Redesigning a nanobody against a DUF7674 family protein, one variant at a time

The target is a DUF7674 family protein from Alphaproteobacteria, possibly one domain of a longer chain: MSAINISFCCHLAFIFPELLSLLEEHLKDNTGEILPHLLMYDYCQLVSNDLGNRPWHKELLHTLEKIYSETDDDISNLIAVSFIESIHFTNDLDNKYTSLLGPKLLKHYNLVFKGYKT
The first reference is a nanobody, numbered here sequentially along the chain: QVQLVESGGGLVQAGDSLTLSCAASGRTFILHGMGWFRQHPGKEREFVASINLRSGSTYYADSVKGRFTISRDDVKNMVYLQMNSLKPEDTAVYYCAASVVKHDRLYEKYANYWGQGTQVTVSS

A model of the two together, with the target as the first chain:
Amino acid sequence: MSAINISFCCHLAFIFPELLSLLEEHLKDNTGEILPHLLMYDYCQLVSNDLGNRPWHKELLHTLEKIYSETDDDISNLIAVSFIESIHFTNDLDNKYTSLLGPKLLKHYNLVFKGYKT
Amino acid sequence: QVQLVESGGGLVQAGDSLTLSCAASGRTFILHGMGWFRQHPGKEREFVASINLRSGSTYYADSVKGRFTISRDDVKNMVYLQMNSLKPEDTAVYYCAASVVKHDRLYEKYANYWGQGTQVTVSS
């Protein structure tokens, strides 16, 4: 468990109020505990729903790109493993994510879902 | 996407051992965890054991700690549940489950794939 990852999940719900109901539901489901990788997965599912049609989706993806580094830090691992690797596999969603992700996150996305070649 | 097939259930006597197997096929590279749940008649499904497919870390429900062991075969995409010192209270349908999300243990809400279930019956 990482206090840094817990704090980051909560901070995202502060910046993006659209995430707040997921945080509240998560706390109810988990007896008041935050499980950052599960919550980040839920955030990813919400952003993926109707992706690109809400300005806050693009702002959230830009925020994740800005914070993400290719070093082995807690927040970058949380973003890579539980947001990017949780992306839905439909053709329409794949095309939208490849047009919206910044270069660092797109590199990881391609590594996971398209192999290293592209 | 991913398919899970359990095997190894059956009728045994109290104190006996039994090994359950779960074969994963399809896009198994997306999985972060696999594990077992069980359901007693008329009860909600409960967690039994899970294994993190990336780290090898394992988790056990308190009721099975020390008696059950979860393991994997990386080559065959198999997960096993070795059940020792079985008790009548272990009687249930056992389900294999798998998840694409990283976790300290497998949670039912986040289990994306499920097997059909295999009956384990422990007579006294």
């Amino acid at each position: 468990m990482s206090a840094i990852n817990i704090s980051f999940c909560c901070h995202l719900a502060f910046i993006f109020p659209e995430l707040l109901s997921l945080l509240e539901e998560h706390l109810k489901d988990n007896t008041g505990e935050i499980l950052p990788h599960l919550l980040m997965y839920d955030y990813c599912q919400l952003v993926s729903n109707d992706l690109g049609n809400r300005p806050w989706h693009k702002e959230l993806l830009h925020t994740l790109e800005k914070i993400y580094s290719e070093t082995d830090d807690d927040i970058s691992n949380l973003i890579a493993v539980s947001f990017i690797e949780s992306i839905h596999f439909t053709n329409d969603l794949d095309n939208k994510y490849t047009s919206l992700l910044g270069p660092k996150l797109l590199k990881h996305y391609n590594l996971v879902f398209k192999g290293y070649k592209t | 996407q991913v398919q899970l097939v359990e095997s190894g259930g059956g009728l045994v006597q109290a104190g006996d051992s039994l090994t359950l197997s779960c074969a994963a096929s399809g896009r198994t590279f997306i999985l972060h965890g696999m594990g077992w749940f069980r359901q007693h008649p008329g009860k909600e499904r409960e967690f039994v054991a899970s294994i993190n497919l990336r780290s090898g870390s394992t988790y056990y429900a308190d009721s099975v700690k020390g008696r059950f062991t979860i393991s994997r075969d990386d080559v065959k995409n198999m997960v096993y549940l070795q059940m020792n010192s079985l008790k009548p209270e272990d009687t249930a349908v056992y389900y294999c489950a798998a998840s694409v999300v990283k976790h300290d243990r497998l949670y039912e809400k986040y289990a994306n794939y499920w097997g059909q279930g295999t009956q384990v019956t422990v007579s006294s």

Every structure and every binding effect described below comes from computation; none has been measured.

The interaction between the target and the variant carrying glutamine in place of Arg27 and tryptophan in place of Tyr110 is predicted to suffer. Arg27 lies in CDR1 and makes only marginal contact with the target's Phe89, so little is at stake there. Tyr110, in CDR3, does much more: it packs against Leu38, Tyr41 and Asp42 of the target and hydrogen-bonds to Asp42. With both mutations in place, the model no longer settles on a trustworthy placement, so there are no new contacts to read. Tryptophan keeps an aromatic ring but is bulkier and lacks tyrosine's hydroxyl, which may be part of the problem, though the two mutations cannot be separated. The reference stays as it was.

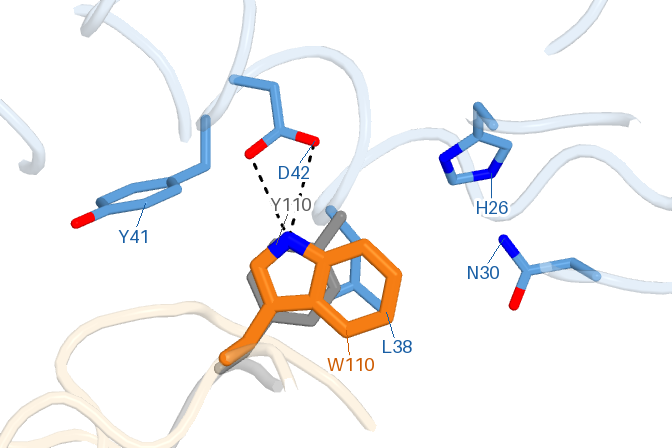
Tryptophan in place of the binder's Tyr110, with the old side chain in gray, the new one in orange and target residues including Leu38, Tyr41 and Asp42 in blue. These views use one predicted model apiece and draw its polar contacts as dashes; the description keeps to bonds found in a majority of the models.

When introduced into this binder, isoleucine in place of Val101 together with lysine in place of Tyr110 impairs predicted binding to the target. Both residues sit in CDR3. Val101 packs on the target's Leu38 and Tyr41, beside the contacts made by Tyr110. Isoleucine is a modest change, one carbon larger and still greasy. Lysine is a drastic one, swapping an aromatic ring for a flexible charged chain. Its positive charge might be expected to suit Asp42, yet the model offers no reliable arrangement of the complex. Losing the ring from a largely nonpolar contact is a plausible cause, but the pair was tried only together. The reference is unchanged.

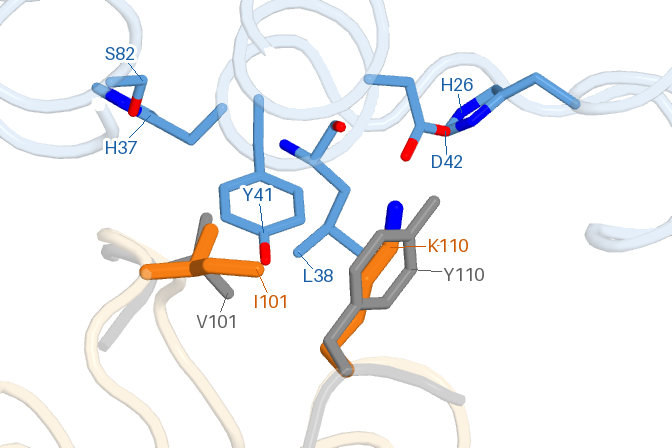
Lysine in place of Tyr110 and isoleucine in place of Val101, laid onto the earlier design's pose, near the target's Leu38, Tyr41 and Asp42.

Glutamine in place of Ile30 combined with arginine in place of Val101 is likely a setback, by the same kind of prediction. Ile30, in CDR1, only grazes Phe89 of the target. Val101 is the more engaged of the two, with its small nonpolar side chain against Leu38 and Tyr41. Arginine there brings length and a positive charge to a greasy contact, a poor match on general grounds. Once again the modelled complex is too uncertain to show where the new side chains go, and the share of each mutation is unknown. The same reference goes forward.

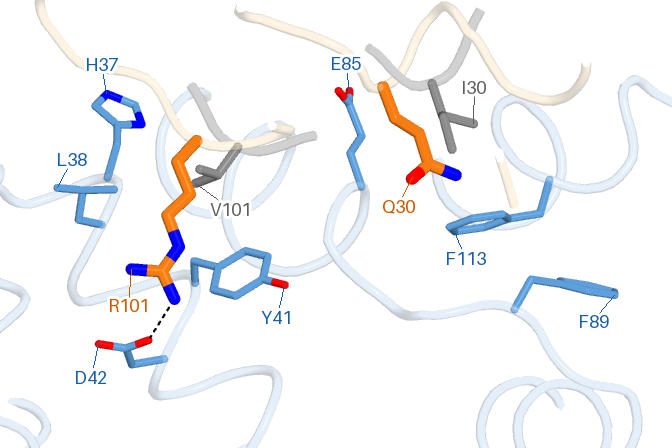
Arginine in place of Val101 and glutamine in place of Ile30, shown with target residues including Leu38, Tyr41, Phe89 and Phe113.

Here is the call for leucine in place of Tyr107: predicted binding is up. Tyr107 is a CDR3 residue whose ring packs on the target's Leu38. Leucine is smaller and purely aliphatic, and in the model it touches Leu38 only lightly, so the local contact actually shrinks. The gain appears elsewhere, where Gln1, at the start of the binder's framework, now packs on the target's His88 and Phe89. A smaller side chain at 107 may let the nanobody sit slightly differently, although the contacts do not prove it. This mutation was made alone, so the improvement belongs to it. The variant becomes the new reference.

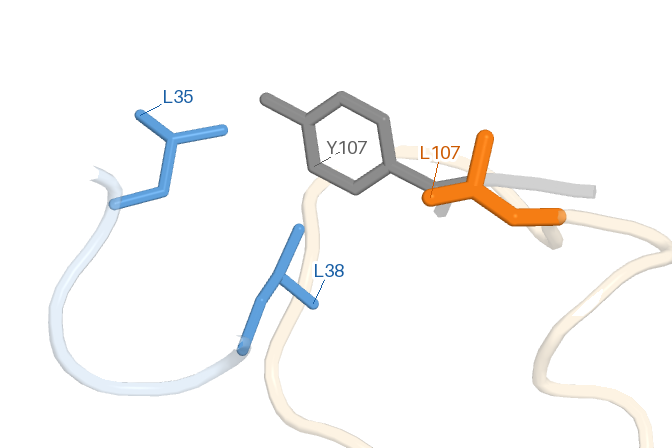
Leucine in place of Tyr107, with the target's Leu35 and Leu38.

Within the binding region of the binder, asparagine in place of Ile30 and lysine in place of His32 favor predicted binding to the target. Both mutations are in CDR1. Beforehand, Ile30 has no lasting contact and His32 only brushes Val81. Afterwards, the side chain of Asn30 hydrogen-bonds to the backbone of Glu85 and packs on Glu85 and Val112. Lys32 forms a salt bridge with Glu85, hydrogen-bonds through its side chain to the backbone of Val81, and packs on Val81 as well. A likely reason is that polar and positively charged groups answer the acidic Glu85 better than isoleucine and histidine did. The two arrive together, so the credit is shared. This variant is the reference from here on.

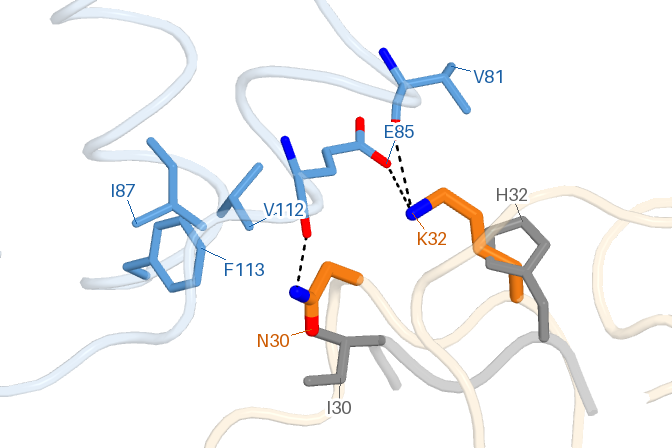
Asparagine in place of Ile30 and lysine in place of His32, with target residues Val81, Glu85 and Val112.

The interaction between the target and the variant with tyrosine in place of Asn30 and lysine in place of Tyr110 is predicted to suffer, and by a large margin. Tyrosine at 30 gives up the compact amide that bonds to the backbone of Glu85, while lysine at 110 again removes the ring lying against Leu38, Tyr41 and Asp42. The model cannot place this variant convincingly. Lysine at 110 has now accompanied two poor results, each time with a partner, so suspicion falls on it without being settled. The reference holds.

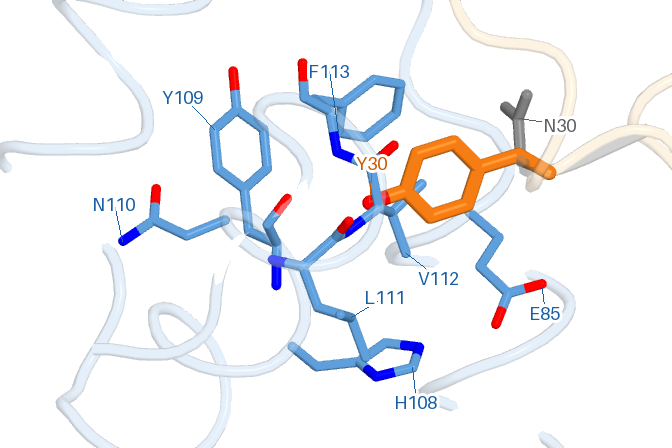
Tyrosine in place of Asn30, laid onto the earlier design's pose, near the target's Glu85, Val112 and Phe113.

When introduced into this binder, tyrosine in place of Lys32 along with isoleucine in place of His103 greatly impairs predicted binding to the target. Lys32 holds the salt bridge with Glu85 and the contacts with Val81. His103, in CDR3, packs on the target's Leu38. Tyrosine has no positive charge to offer Glu85, so that salt bridge cannot form. No dependable complex emerges from the model, and this variant alone cannot say which mutation matters more. The reference is kept.

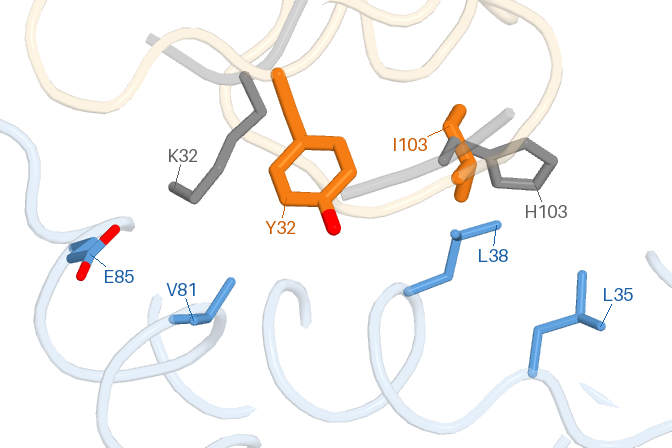
Tyrosine in place of Lys32 and isoleucine in place of His103, with the target's Leu38, Val81 and Glu85.

Histidine in place of Arg27 with valine in place of Tyr110 is likely a serious setback, according to the prediction. In the current reference, Arg27 packs on Phe89 and its side chain hydrogen-bonds to the backbone of Phe113. Histidine merely skims Phe113. Val110 still reaches Leu38 but no longer touches Tyr41 or Asp42, as expected for a much shorter side chain without a ring. The damage spreads: Gln1 loses its packing on Phe89, His103 its packing on Leu38, and Lys109 its salt bridge with the target's Asp29. The two mutations cannot be told apart here. The reference remains.

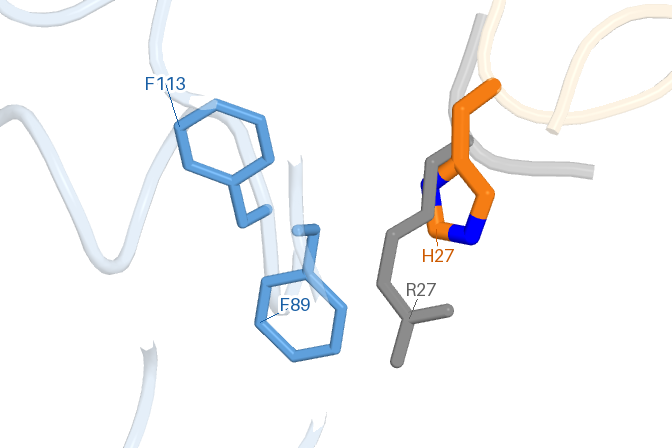
Histidine in place of Arg27, with the target's Phe89 and Phe113.

Here is the call for threonine in place of Arg54 and tryptophan in place of Tyr110: predicted binding is far down. Arg54 is in CDR2 and forms a salt bridge with the target's Glu85, which uncharged threonine cannot replace. Tryptophan at 110 meets the same Leu38, Tyr41 and Asp42 surface as in the first variant, and once more no pose can be relied on. Either mutation could contribute. The reference does not change.

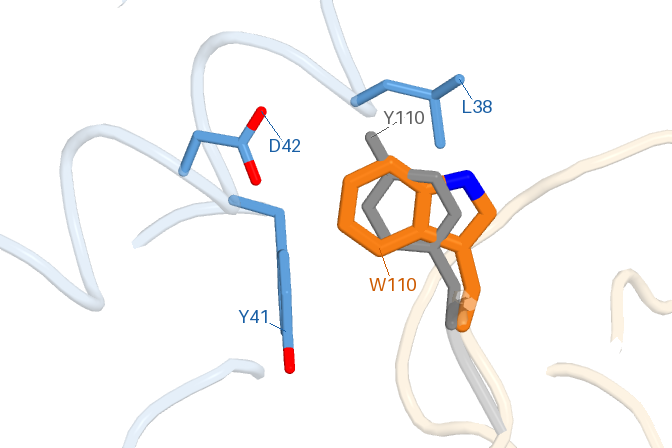
Tryptophan in place of Tyr110, laid onto the earlier design's pose, with the target's Leu38, Tyr41 and Asp42.

Within the binding region of the binder, isoleucine in place of His103 strongly disfavors predicted binding to the target. This time the mutation stands alone. Isoleucine still packs on Leu38, just as histidine does, so the local contact looks preserved. The binder as a whole shifts, however, and Gln1 loses both its hydrogen bond to the backbone of Phe89 and its packing on that residue. Those losses accompany the drop, but the contacts do not explain why isoleucine triggers the shift. The reference stands.

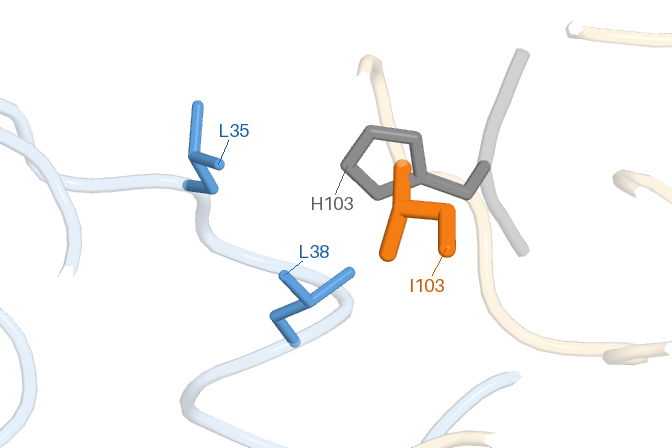
Isoleucine in place of His103, with the target's Leu35 and Leu38.

The interaction between the target and the variant with glutamate in place of Arg54 and proline in place of Lys102 is predicted to suffer. Glutamate reverses the charge at 54, so the salt bridge with Glu85 disappears and like charges are left in the same neighborhood. Proline at 102, in CDR3, still packs on the target's His37 and Val81, as lysine does. Lys109 picks up a salt bridge with the target's Glu25, which evidently does not compensate. The charge reversal is the more visible loss, but proline's effect on the loop is not isolated. The reference carries on.

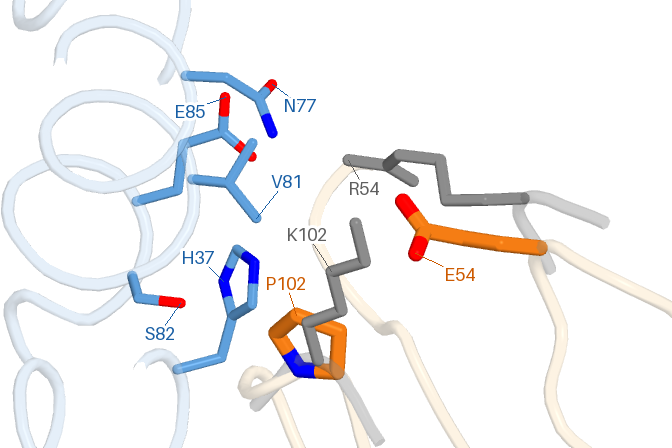
Proline in place of Lys102 and glutamate in place of Arg54, with target residues including His37, Val81 and Glu85.

When introduced into this binder, leucine in place of Tyr110 greatly impairs predicted binding to the target. This is position 110 tested by itself. Leucine is nonpolar and could in principle suit Leu38, but it has neither the aromatic ring nor the hydroxyl of tyrosine, and the model loses its confident placement. Greasiness alone therefore seems insufficient here. The reference is retained.

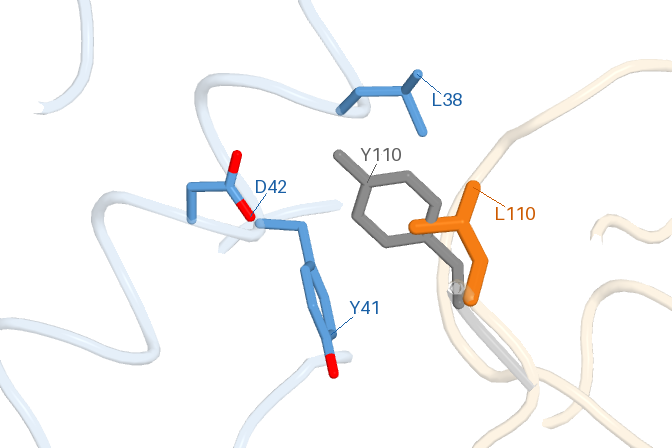
Leucine in place of Tyr110, laid onto the earlier design's pose, with the target's Leu38, Tyr41 and Asp42.

Threonine in place of Val100 is likely a wash, as far as the prediction can tell. Val100, in CDR3, packs on the target's Tyr41. Threonine is nearly the same size but more polar, and it trades that packing for faint contacts with Tyr41, Glu85 and Ser86. Similar bulk may be why little changes. With no clear gain, the reference keeps Val100.

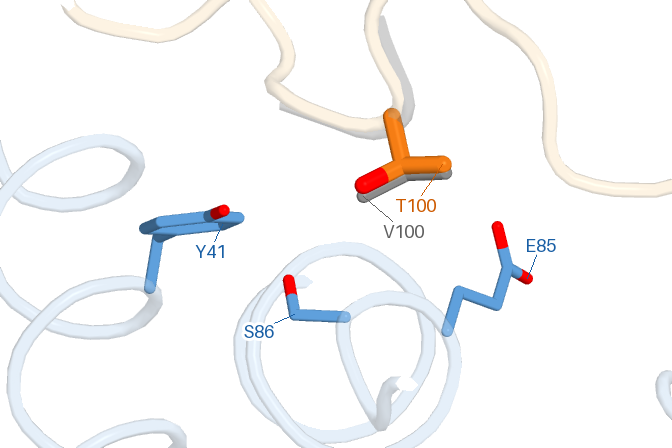
Threonine in place of Val100, with the target's Tyr41, Glu85 and Ser86.

Here is the call for tyrosine in place of Arg27 and leucine in place of Lys109: predicted binding is far down. Arg27 contributes its packing on Phe89 and its hydrogen bond to the backbone of Phe113, while Lys109 pairs with the acidic Asp29. Leucine carries no charge, so that salt bridge cannot survive. The model gives no firm placement for the variant, and the blame cannot be divided. The reference is again untouched.

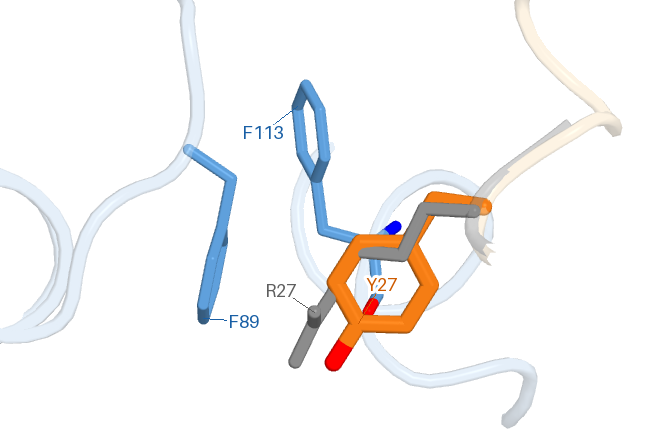
Tyrosine in place of Arg27, laid onto the earlier design's pose, with the target's Phe89 and Phe113.

Within the binding region of the binder, isoleucine in place of Arg27 and aspartate in place of Phe29 favor predicted binding to the target. Both are in CDR1. Ile27 gives up arginine's hydrogen bond but packs on both Phe89 and Phe113, a sensible nonpolar match for two aromatic residues. Phe29 packs on the target's Val112, whereas Asp29 of the binder makes only light contact with Leu111 and Val112. Lys32 also loses its packing on Val81. The contacts make isoleucine the easier half to understand, but they do not establish which mutation drives the gain. This variant replaces the reference.

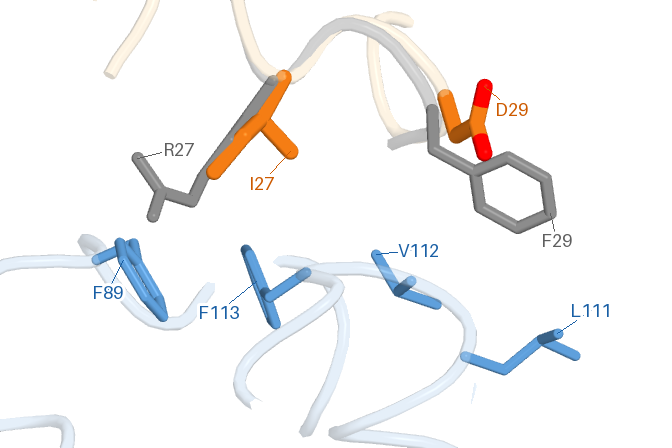
Isoleucine in place of Arg27 and aspartate in place of Phe29, with the target's Phe89, Leu111, Val112 and Phe113.

That last variant is the best design overall, and it is predicted to bind far better than the starting nanobody: QVQLVESGGGLVQAGDSLTLSCAASGITDNLKGMGWFRQHPGKEREFVASINLRSGSTYYADSVKGRFTISRDDVKNMVYLQMNSLKPEDTAVYYCAASVVKHDRLLEKYANYWGQGTQVTVSS

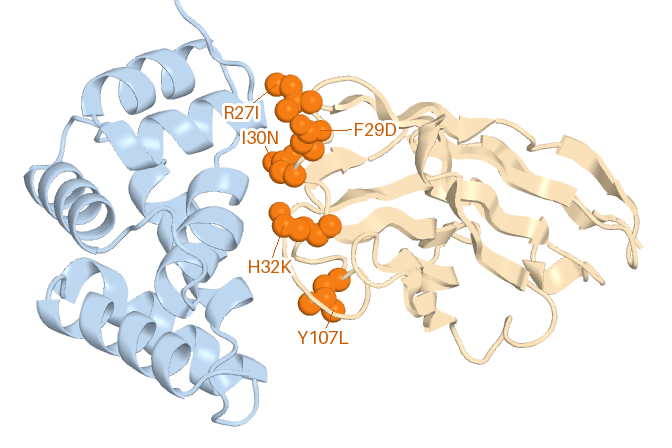
The whole final complex, with the target in pale blue, the binder in pale orange, and the side chains that differ from the start as orange spheres.

What the predictions favor is a binder that covers a mostly helical surface with CDR3 and anchors its edge with CDR1. CDR3 supplies the core, centered on the target's Leu38 and Tyr41. Position 110 most clearly wants tyrosine: leucine alone is costly, and tryptophan, lysine and valine all appear in weakened variants, though always with a partner. Position 103 favors histidine over isoleucine, for reasons the contacts leave open. Leucine suits 107 better than tyrosine, and 100 tolerates either valine or threonine. Keeping valine at 101 is prudent, since both replacements came in poorer variants, but neither was tested alone.

Around that core, charge matters. The target's Glu85 appears to welcome Lys32 and the amide of Asn30, and Asp29 of the target pairs with Lys109. Keeping a positive charge at 32 and 109 is the cautious choice, as is arginine at 54, although the final model shows no lasting contact for Arg54. At 27, a nonpolar isoleucine facing Phe89 and Phe113 looks promising alongside aspartate at 29, a pairing still to be separated. The things to avoid are stripping the ring from 110, placing negative charge near Glu85, and judging a mutation only by its own contacts, since the changes at 103 and 107 both altered how distant Gln1 meets the target.